# Substitutions in a nanobody against a bacterial glycolipid-binding domain

The target is a bacterial glycolipid-binding domain-containing protein.

Target sequence: MVADESAGRPSTAGSRSRGEDAVTGQSILWRRLDQPGHEFGRLVWRHSSWQLSGTAVFAHTRQPCRLEYLVVCDAAWRTVSGRVAGSVGDETVEIEVSVDSARQWRLNGTACPAVAGCVDLDLGFSPSTNLLAIRRLGLAIGQGAEVRAAWLGFPELTLAPLEQLYRRIDVATYRYESAAGRFVTELEVNASGFVTRYPNFWEVEPGS

Starting nanobody, numbered sequentially along its chain: EVQLVESGGGLVQAGGSLRLSCVASGIGASLFHMAWYRQPPGNERDWVATIIGGVIKYADSVKGRFTVSRDNAKNTLYLQMNSLEPEDTATYYCWDMFKDIWGQGTLVTVSS

Backbone model:
């Protein structure tokens, strides 16, 4: 099942209609398992970029949170920008992340040298961004790869490096490790690469 | 709520220039992820240009003739259109990609 280009695959100029560029997308709905909450996620190919967007609504330490996000990647799944907006309790959230061609990251205009060279943005409040590394790595069953993500932690919403390991176990399952092996789990994914089960944290809603 | 208002359209002769503006207002308005589209008479909307973070990309049909810029202090996105051709005749729209909100459009007519 290599090169499975289900819905969301890039279109070529002149071979497909323009509506395909605007609407070739896949959606998912998650429920949180650790606290009350739900999240909508959507992946589309548009303007020669992958666009991962969503809205997470959840409780965190008895505070209501609503976070909308958009993460934009190039054709090779390298993150080029991200935005998160909404609120955590009474605090307004406005996050803009940019990444230049030298892989230098900025958060709200401020340079973040600790994550220089990172390829993927990892939203700490969401299971959506694991898709980015999964699609970029293209692992065959049995293969693994180490990656270093620019992790937007929650609730602090600052960027820090996060060392991760992905290993593809079977067609729909990845072993995922972070924090130098202190966190280990097995992620289930759908054909698009969206996580469908993140043990103890998120699970796709039935029928989505 | 975010609102987008385009302006600056009008009638111009081929070879001429025109600058369009898109003013974004409302809580949460930002020019971080924006695009310009146009809809020629009787046709579908076509992509013109995108600002994604700090990266600007153009459709091949306008590359070299159109320039996108922004003034964050005025929350205004610009489309400078030079060397206009009759085929550039269209209603031009700005789009907030994050909020999925469109402006009402401004008509550009290029006479030959």
């Amino acid at each position: 099942m290599v090169a499975d280009e289900s819905a969301g695959r890039p279109s070529t100029a002149g071979s497909r209609s323009r509506g395909e560029d605007a609407v070739t997308g896949q959606s998912i709905l998650w429920r949180r398992l650790d606290q009350p909450g739900h999240e909508f996620g959507r992946l589309v190919w548009r303007h020669s970029s992958w666009q991962l967007s969503g809205t997470a609504v959840f409780a965190h330490t008895r505070q209501p949170c609503r976070l909308e996000y958009l993460v934009v990647c190039d054709a090779a799944w390298r993150t080029v920008s991200g935005r998160v907006a909404g609120s955590v309790g009474d605090e307004t959230v406005e996050i803009e992340v940019s990444v230049d061609s030298a892989r230098q990251w900025r958060l709200n205009g401020t340079a973040c040298p600790a994550v220089a060279g990172c390829v993927d943005l990892d939203l700490g409040f969401s299971p959506s961004t694991n898709l980015l590394a999964i699609r970029r790595l293209g692992l065959a069953i049995g293969q693994g790869a180490e990656v270093r993500a620019a992790w937007l932690g929650f609730p602090e919403l600052t960027l820090a490096p996060l060392e991760q390991l992905y290993r593809r176990i079977d067609v729909a399952t990845y072993r995922y490790e972070s924090a130098a092996g202190r966190f280990v789990t097995e992620l289930e994914v759908n054909a698009s690469g969206f996580v469908t089960r993140y043990p103890n944290f998120w699970e796709v809603e039935p029928g989505s | 709520e975010v609102q987008l208002v385009e302006s600056g359209g009008g009638l111009v002769q081929a070879g001429g220039s025109l600058r369009l503006s898109c003013v974004a207002s409302g809580i949460g308005a930002s020019l971080f992820h924006m695009a310009w589209y146009r809809q020629p008479p009787g046709n579908e909307r076509d992509w013109v240009a995108t600002i994604i973070g700090g990266v600007i990309k153009y459709a091949d049909s306008v590359k070299g003739r159109f320039t996108v810029s922004r003034d964050n202090a005025k929350n205004t996105l610009y489309l400078q259109m030079n060397s206009l051709e009759p085929e550039d005749t269209a209603t031009y729209y700005c789009w907030d990609m994050f909020k999925d909100i469109w402006g009402q459009g401004t008509l550009v007519t290029v006479s030959s």

Every structure, gain, loss and neutral effect described here is estimated by computation, not measured.

## Design 1

In the nanobody's CDR1, glycine 28 goes to glutamate and serine 30 to tyrosine. The Gly28 backbone hydrogen-bonds to target Arg83, and Ser30 to target Glu96. Predicted affinity is far lower, so the starting design remains the parent. No reliable pose emerges; larger side chains may disrupt the loop's close polar approach.

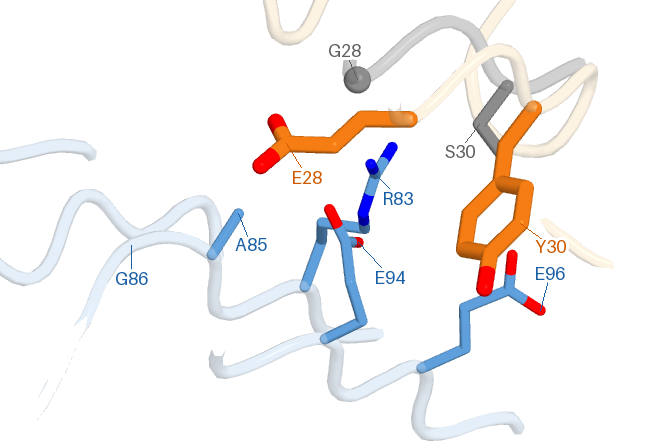
Glycine 28 to glutamate and serine 30 to tyrosine near target Arg83 and Glu96, with old side chains gray, new ones orange and target residues blue. Each close-up shows one of several predicted models, with close polar atoms joined by dashes; the discussion ignores those that don't recur across predictions.

## Design 2

CDR2 takes isoleucine 52 to valine and glycine 53 to aspartate. Ile52 rests against target Val72, while Gly53 grazes target Ser81. The pair is predicted to be very harmful and is dropped. Placement becomes uncertain, perhaps because valine shortens a hydrophobic contact or aspartate brings charge beside it.

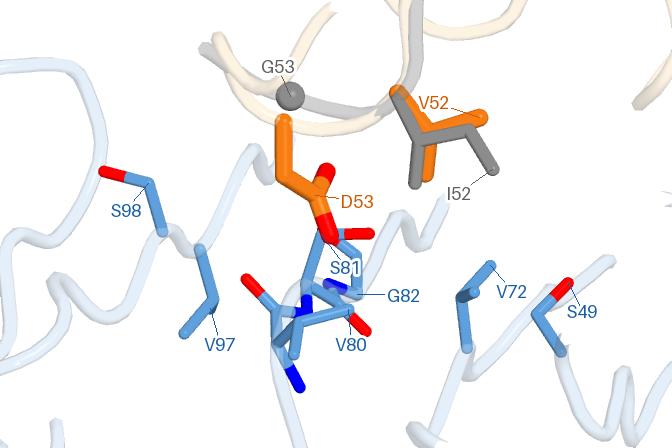
Isoleucine 52 to valine and glycine 53 to aspartate, overlaid on the parent's pose near target Val72 and Ser81.

## Design 3

This design changes phenylalanine 32 to aspartate and histidine 33 to phenylalanine in CDR1. Phe32 lies against target Ser81, Glu96 and Val97; His33 touches target Leu70 and hydrogen-bonds to Ser81. A large predicted loss leaves the parent in place. No dependable complex is modelled, but aspartate could repel Glu96, and phenylalanine cannot supply histidine's hydrogen bond.

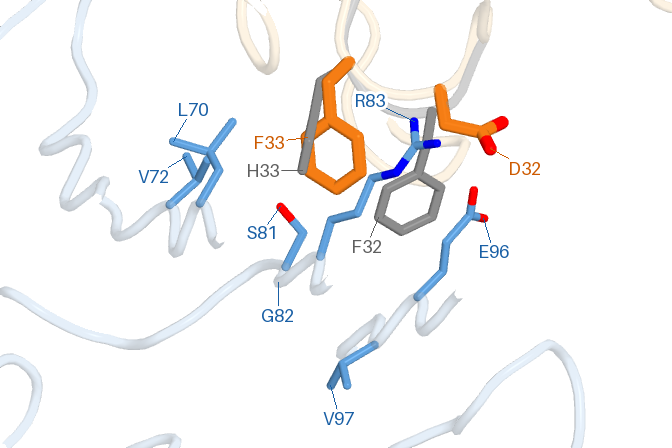
Phenylalanine 32 to aspartate and histidine 33 to phenylalanine near target Leu70, Ser81 and Glu96.

## Design 4

The substitutions are threonine 50 to histidine in CDR2 and phenylalanine 98 to glutamine in CDR3. Thr50 brushes target His47, whereas Phe98 covers target Glu68, Tyr69, Leu70, Arg83 and Ala85. The design is far inferior by the score and is discarded. Its pose is unresolved. Glutamine probably replaces the broad aromatic contact poorly, though His50 could also cause crowding.

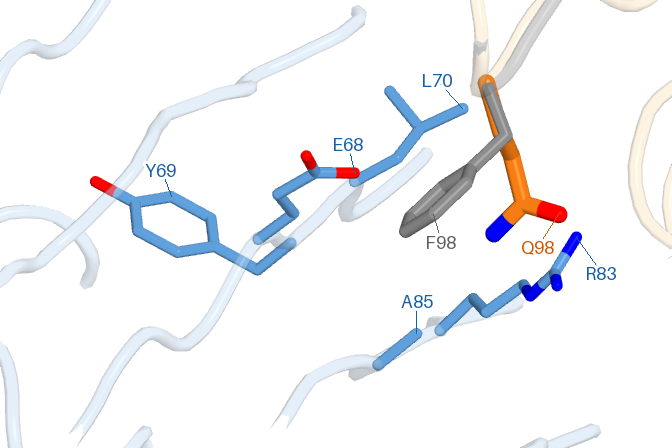
Phenylalanine 98 to glutamine, overlaid on the parent's pose near target Glu68, Leu70 and Arg83.

## Design 5

CDR3 receives tryptophan 95 to leucine and methionine 97 to tyrosine. Trp95 leans on target Arg46 and His47, and Met97 lightly touches target His47, Gln51 and Leu70. Predicted affinity is higher, making this the new parent.

Leu95 only skims His47, but Tyr97 settles against the residues that methionine grazed. Elsewhere, nanobody Thr50 gains a hydrogen bond to His47, Ile52 reaches target Val80, and Asp100 forms a salt bridge with Arg46. Moving the aromatic bulk may allow a closer fit, though the two effects cannot be separated.

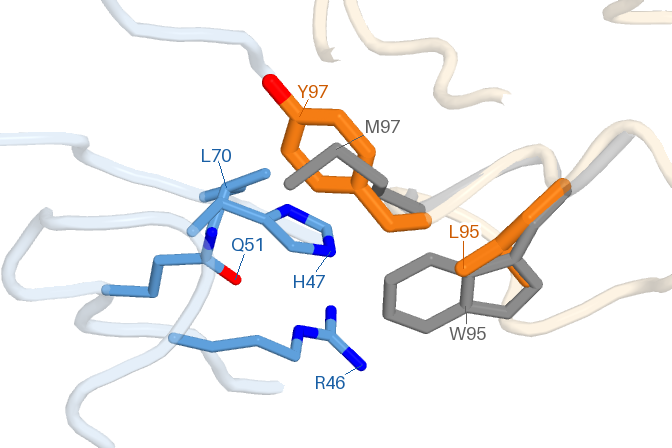
Tryptophan 95 to leucine and methionine 97 to tyrosine near target Arg46, His47, Gln51 and Leu70.

## Design 6

Also in CDR3, leucine 95 goes to valine and lysine 99 to arginine. Leu95 has marginal contact with target His47, and Lys99 forms a salt bridge with target Glu68. The pair is predicted to be harmless but no improvement, so the parent stays. Val95 makes no lasting contact, while nanobody Phe32 reaches target Ser98. Arg99 pairs with target Glu94 instead but approaches target Arg83, so attraction and repulsion may cancel.

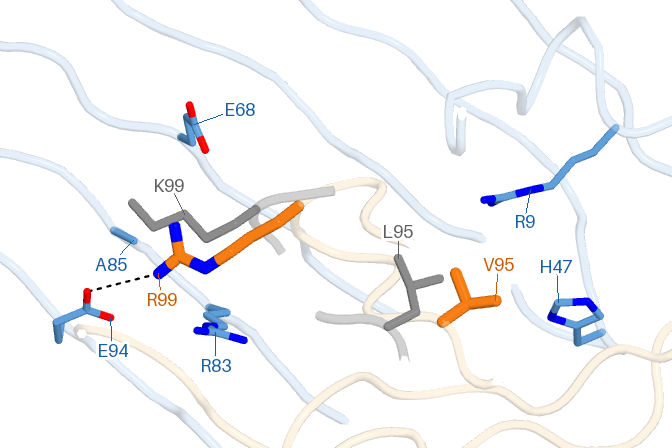
Leucine 95 to valine and lysine 99 to arginine near target His47, Glu68, Arg83 and Glu94.

## Design 7

Here the nanobody takes phenylalanine 32 to leucine and tyrosine 97 to histidine. Phe32 covers the target surface around Ser81 and Glu96; Tyr97 meets target His47, Gln51 and Leu70. Predicted affinity falls steeply, and neither is kept. The model finds no convincing pose, plausibly because both replacements offer less surface for packing.

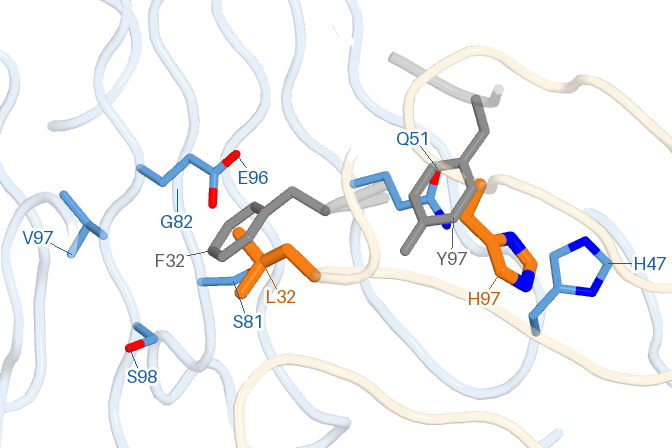
Phenylalanine 32 to leucine and tyrosine 97 to histidine near target His47, Gln51, Ser81 and Glu96.

## Design 8

Glycine 53 to asparagine in CDR2 accompanies phenylalanine 98 to tryptophan in CDR3. Gly53 sits at the edge of target Ser81, and Phe98 spans the target patch around Leu70 and Arg83. The result is a large predicted loss, and the parent stands.

Trp98 touches the same residues and Asn53 reaches target Ser98, but the nanobody shifts, parting its Thr50 from target His47 and its Tyr97 from target Gln51. Added bulk at either site may lever these contacts apart.

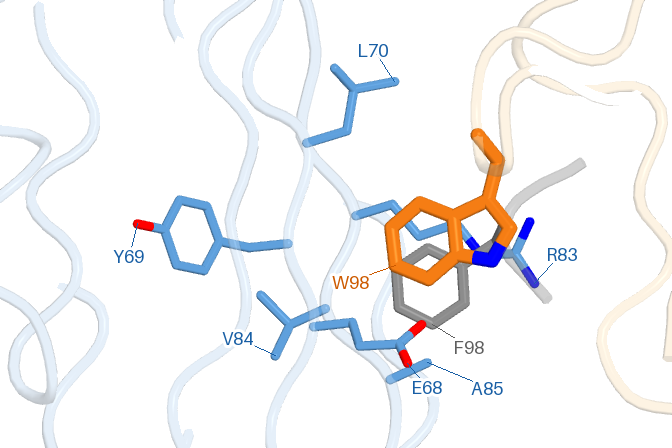
Phenylalanine 98 to tryptophan near target Glu68, Leu70, Arg83 and Ala85.

## Design 9

The nanobody changes histidine 33 to tyrosine and aspartate 100 to glutamate. His33 touches target Leu70 and Val72 and hydrogen-bonds to Ser81; Asp100, in CDR3, pairs with target Arg46. This design is superior by the score and becomes the parent.

Tyr33 keeps those contacts, extends over target Gly82 and Arg83, and hydrogen-bonds to the backbone of Leu70, Ser81 and Gly82. Nanobody Phe32 also reaches Arg83, while Glu100 preserves the salt bridge. A ring tipped with a hydroxyl seems well suited to these strands, although glutamate may share the credit.

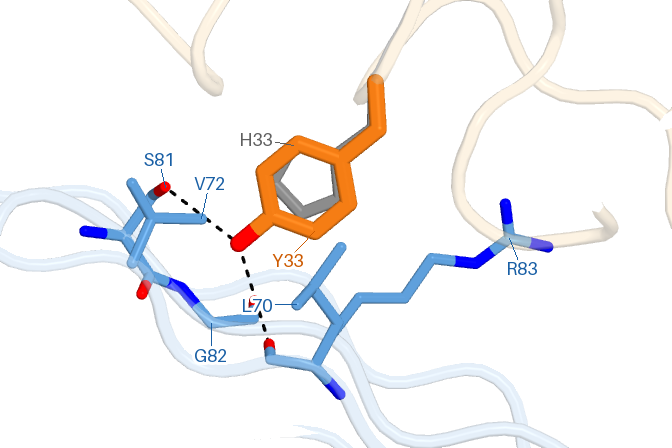
Histidine 33 to tyrosine near target Leu70, Val72, Ser81, Gly82 and Arg83.

## Design 10

In CDR1, glycine 28 goes to leucine and serine 30 to threonine. The original residues hydrogen-bond to target Arg83 and Glu96, respectively. The combination is predicted to be very harmful and is set aside. No trustworthy pose results. Threonine retains a hydroxyl, so its branching or the loss of glycine's flexibility may be responsible.

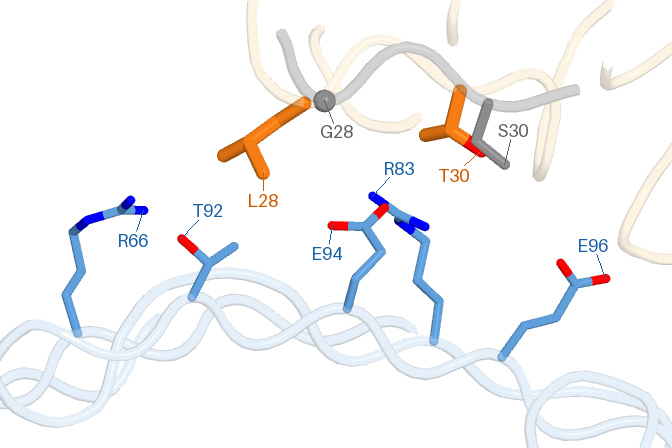
Glycine 28 to leucine and serine 30 to threonine near target Arg83 and Glu96.

## Design 11

This design combines lysine 57 to phenylalanine in CDR2 with leucine 95 to tryptophan in CDR3. Lys57 hydrogen-bonds to the backbone of target Ser48; Leu95 now has no persistent contact. Predicted affinity is much lower, and the parent is retained.

Phe57 meets target Ser48, Ser49 and Val72, and Trp95 meets target Glu5 and His47. The nanobody moves, bringing its Tyr33 to target His47 and Gln51 while its Gly28 and Ser30 lose their hydrogen bonds and Phe32 leaves target Ser81. The new contacts apparently cannot repay that displacement of CDR1.

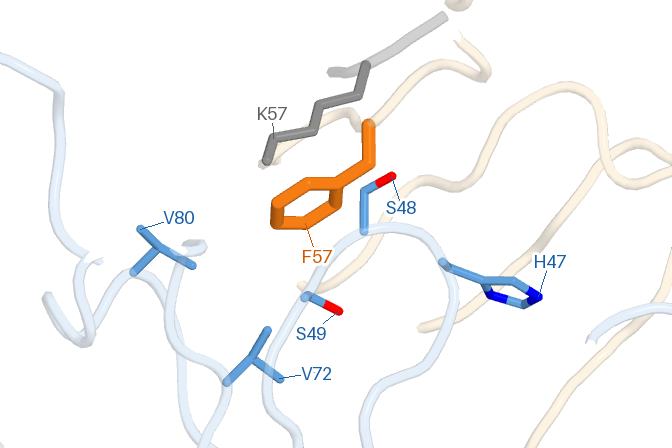
Lysine 57 to phenylalanine near target Ser48, Ser49 and Val72.

## Design 12

Next come serine 30 to aspartate and isoleucine 52 to threonine. Nanobody Ser30 hydrogen-bonds to target Glu96, and Ile52 sits against target Val72 and Val80. A large predicted loss rules the pair out. With the pose uncertain, chemistry only suggests causes: aspartate would face a like charge, and threonine would put a hydroxyl against nonpolar valines.

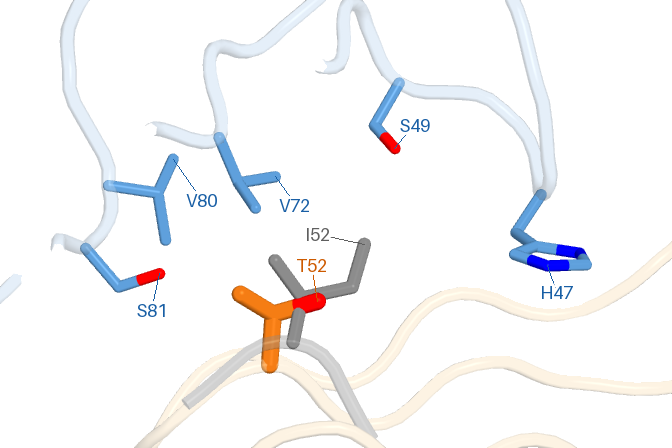
Isoleucine 52 to threonine near target Val72 and Val80.

## Design 13

CDR1 takes phenylalanine 32 to glutamine and tyrosine 33 to isoleucine. Phe32 contacts target Ser81, Arg83 and Glu96, while Tyr33 bonds to the target's strand backbone. Far inferior by the score, the design is abandoned. It has no well-defined placement, probably because both rings and the tyrosine hydroxyl are gone.

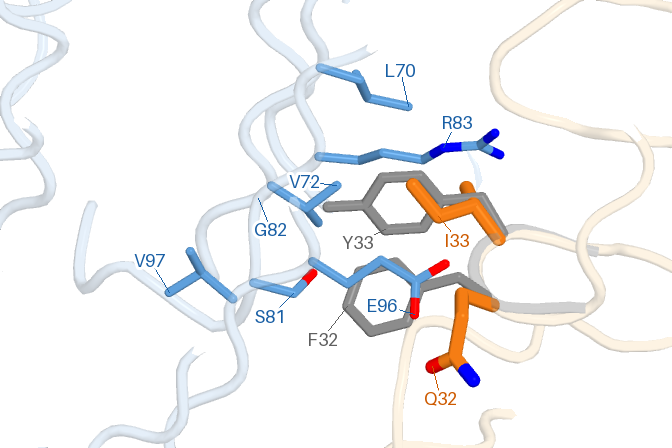
Phenylalanine 32 to glutamine and tyrosine 33 to isoleucine, overlaid on the parent's pose near target Leu70, Ser81 and Glu96.

## Design 14

Two substitutions restore starting residues: tyrosine 33 to histidine and tyrosine 97 to methionine. Tyr33 lies across target Leu70, Val72 and Ser81 through Arg83; Tyr97 meets target His47, Gln51 and Leu70. Predicted affinity is lower, so both tyrosines stay.

His33 keeps Leu70 and Ser81 but lacks the backbone bonds, and Met97 merely grazes Gln51 and Leu70. The pose shifts, separating nanobody Thr50 from His47 and Ile52 from target Val80. Since Leu95 and Glu100 remain, this supports a contribution from the tyrosines as a pair.

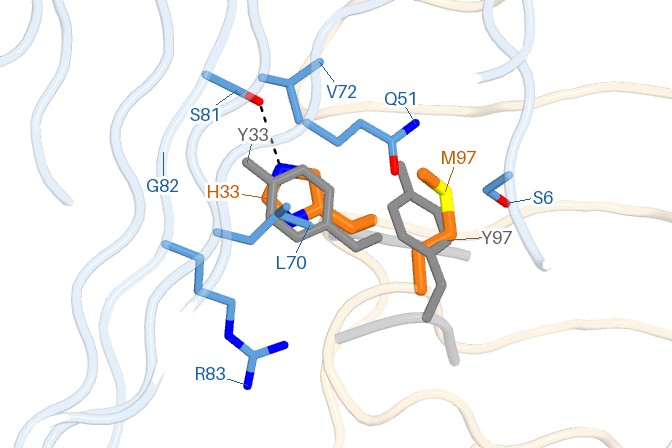
Tyrosine 33 to histidine and tyrosine 97 to methionine near target Gln51, Leu70 and Ser81.

## Design 15

The nanobody receives phenylalanine 32 to leucine and lysine 57 to arginine. Phe32 rests on target Ser81, Arg83 and Glu96, and Lys57 bonds to the target's Ser48 backbone. The pair is predicted to be very harmful, leaving the parent unchanged. No credible pose is found. Every design replacing Phe32 fares similarly, implicating its ring, though always alongside another substitution.

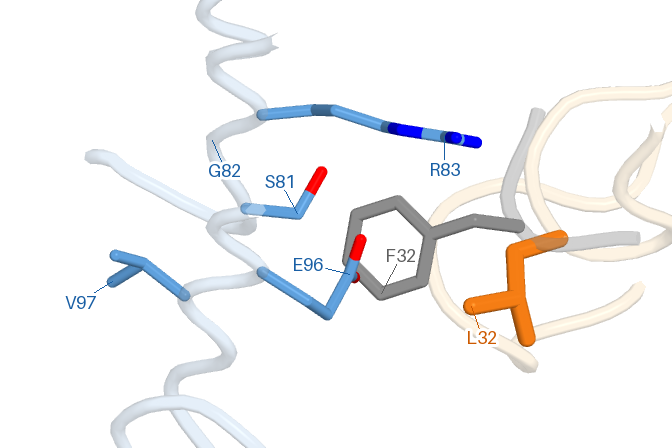
Phenylalanine 32 to leucine near target Ser81, Arg83 and Glu96.

## What the predictions favor

Design 9 is best overall, with a confidently modelled interface and predicted affinity far higher than the start's. It carries Tyr33, Leu95, Tyr97 and Glu100.

Final sequence: EVQLVESGGGLVQAGGSLRLSCVASGIGASLFYMAWYRQPPGNERDWVATIIGGVIKYADSVKGRFTVSRDNAKNTLYLQMNSLEPEDTATYYCLDYFKEIWGQGTLVTVSS

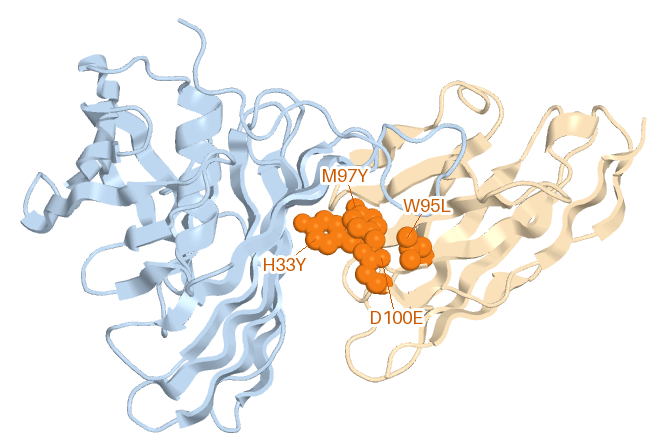
The final complex, with the target pale blue, the nanobody pale orange and side chains differing from the start as orange spheres.

The predictions favor aromatic side chains across the target's strands. On the nanobody, that means phenylalanines at 32 and 98, a tyrosine at 33 that bonds to target backbone, and a tyrosine at 97 against target His47, Gln51 and Leu70. Hydrophobic Ile52 suits target Val72 and Val80, while position 95 needs little direct contact.

Polar partners complete the fit: nanobody Gly28 and Ser30 for target Arg83 and Glu96, Thr50 for His47, Lys57 for the Ser48 backbone, a basic residue at 99 for nearby glutamates, and an acidic one at 100 for Arg46.

With the caveat that all substitutions came in pairs, the predictions argue against removing the key rings, enlarging positions 28, 30 or 53, placing acids near target Glu96, and adding bulk that gains a local contact by displacing the rest of the interface.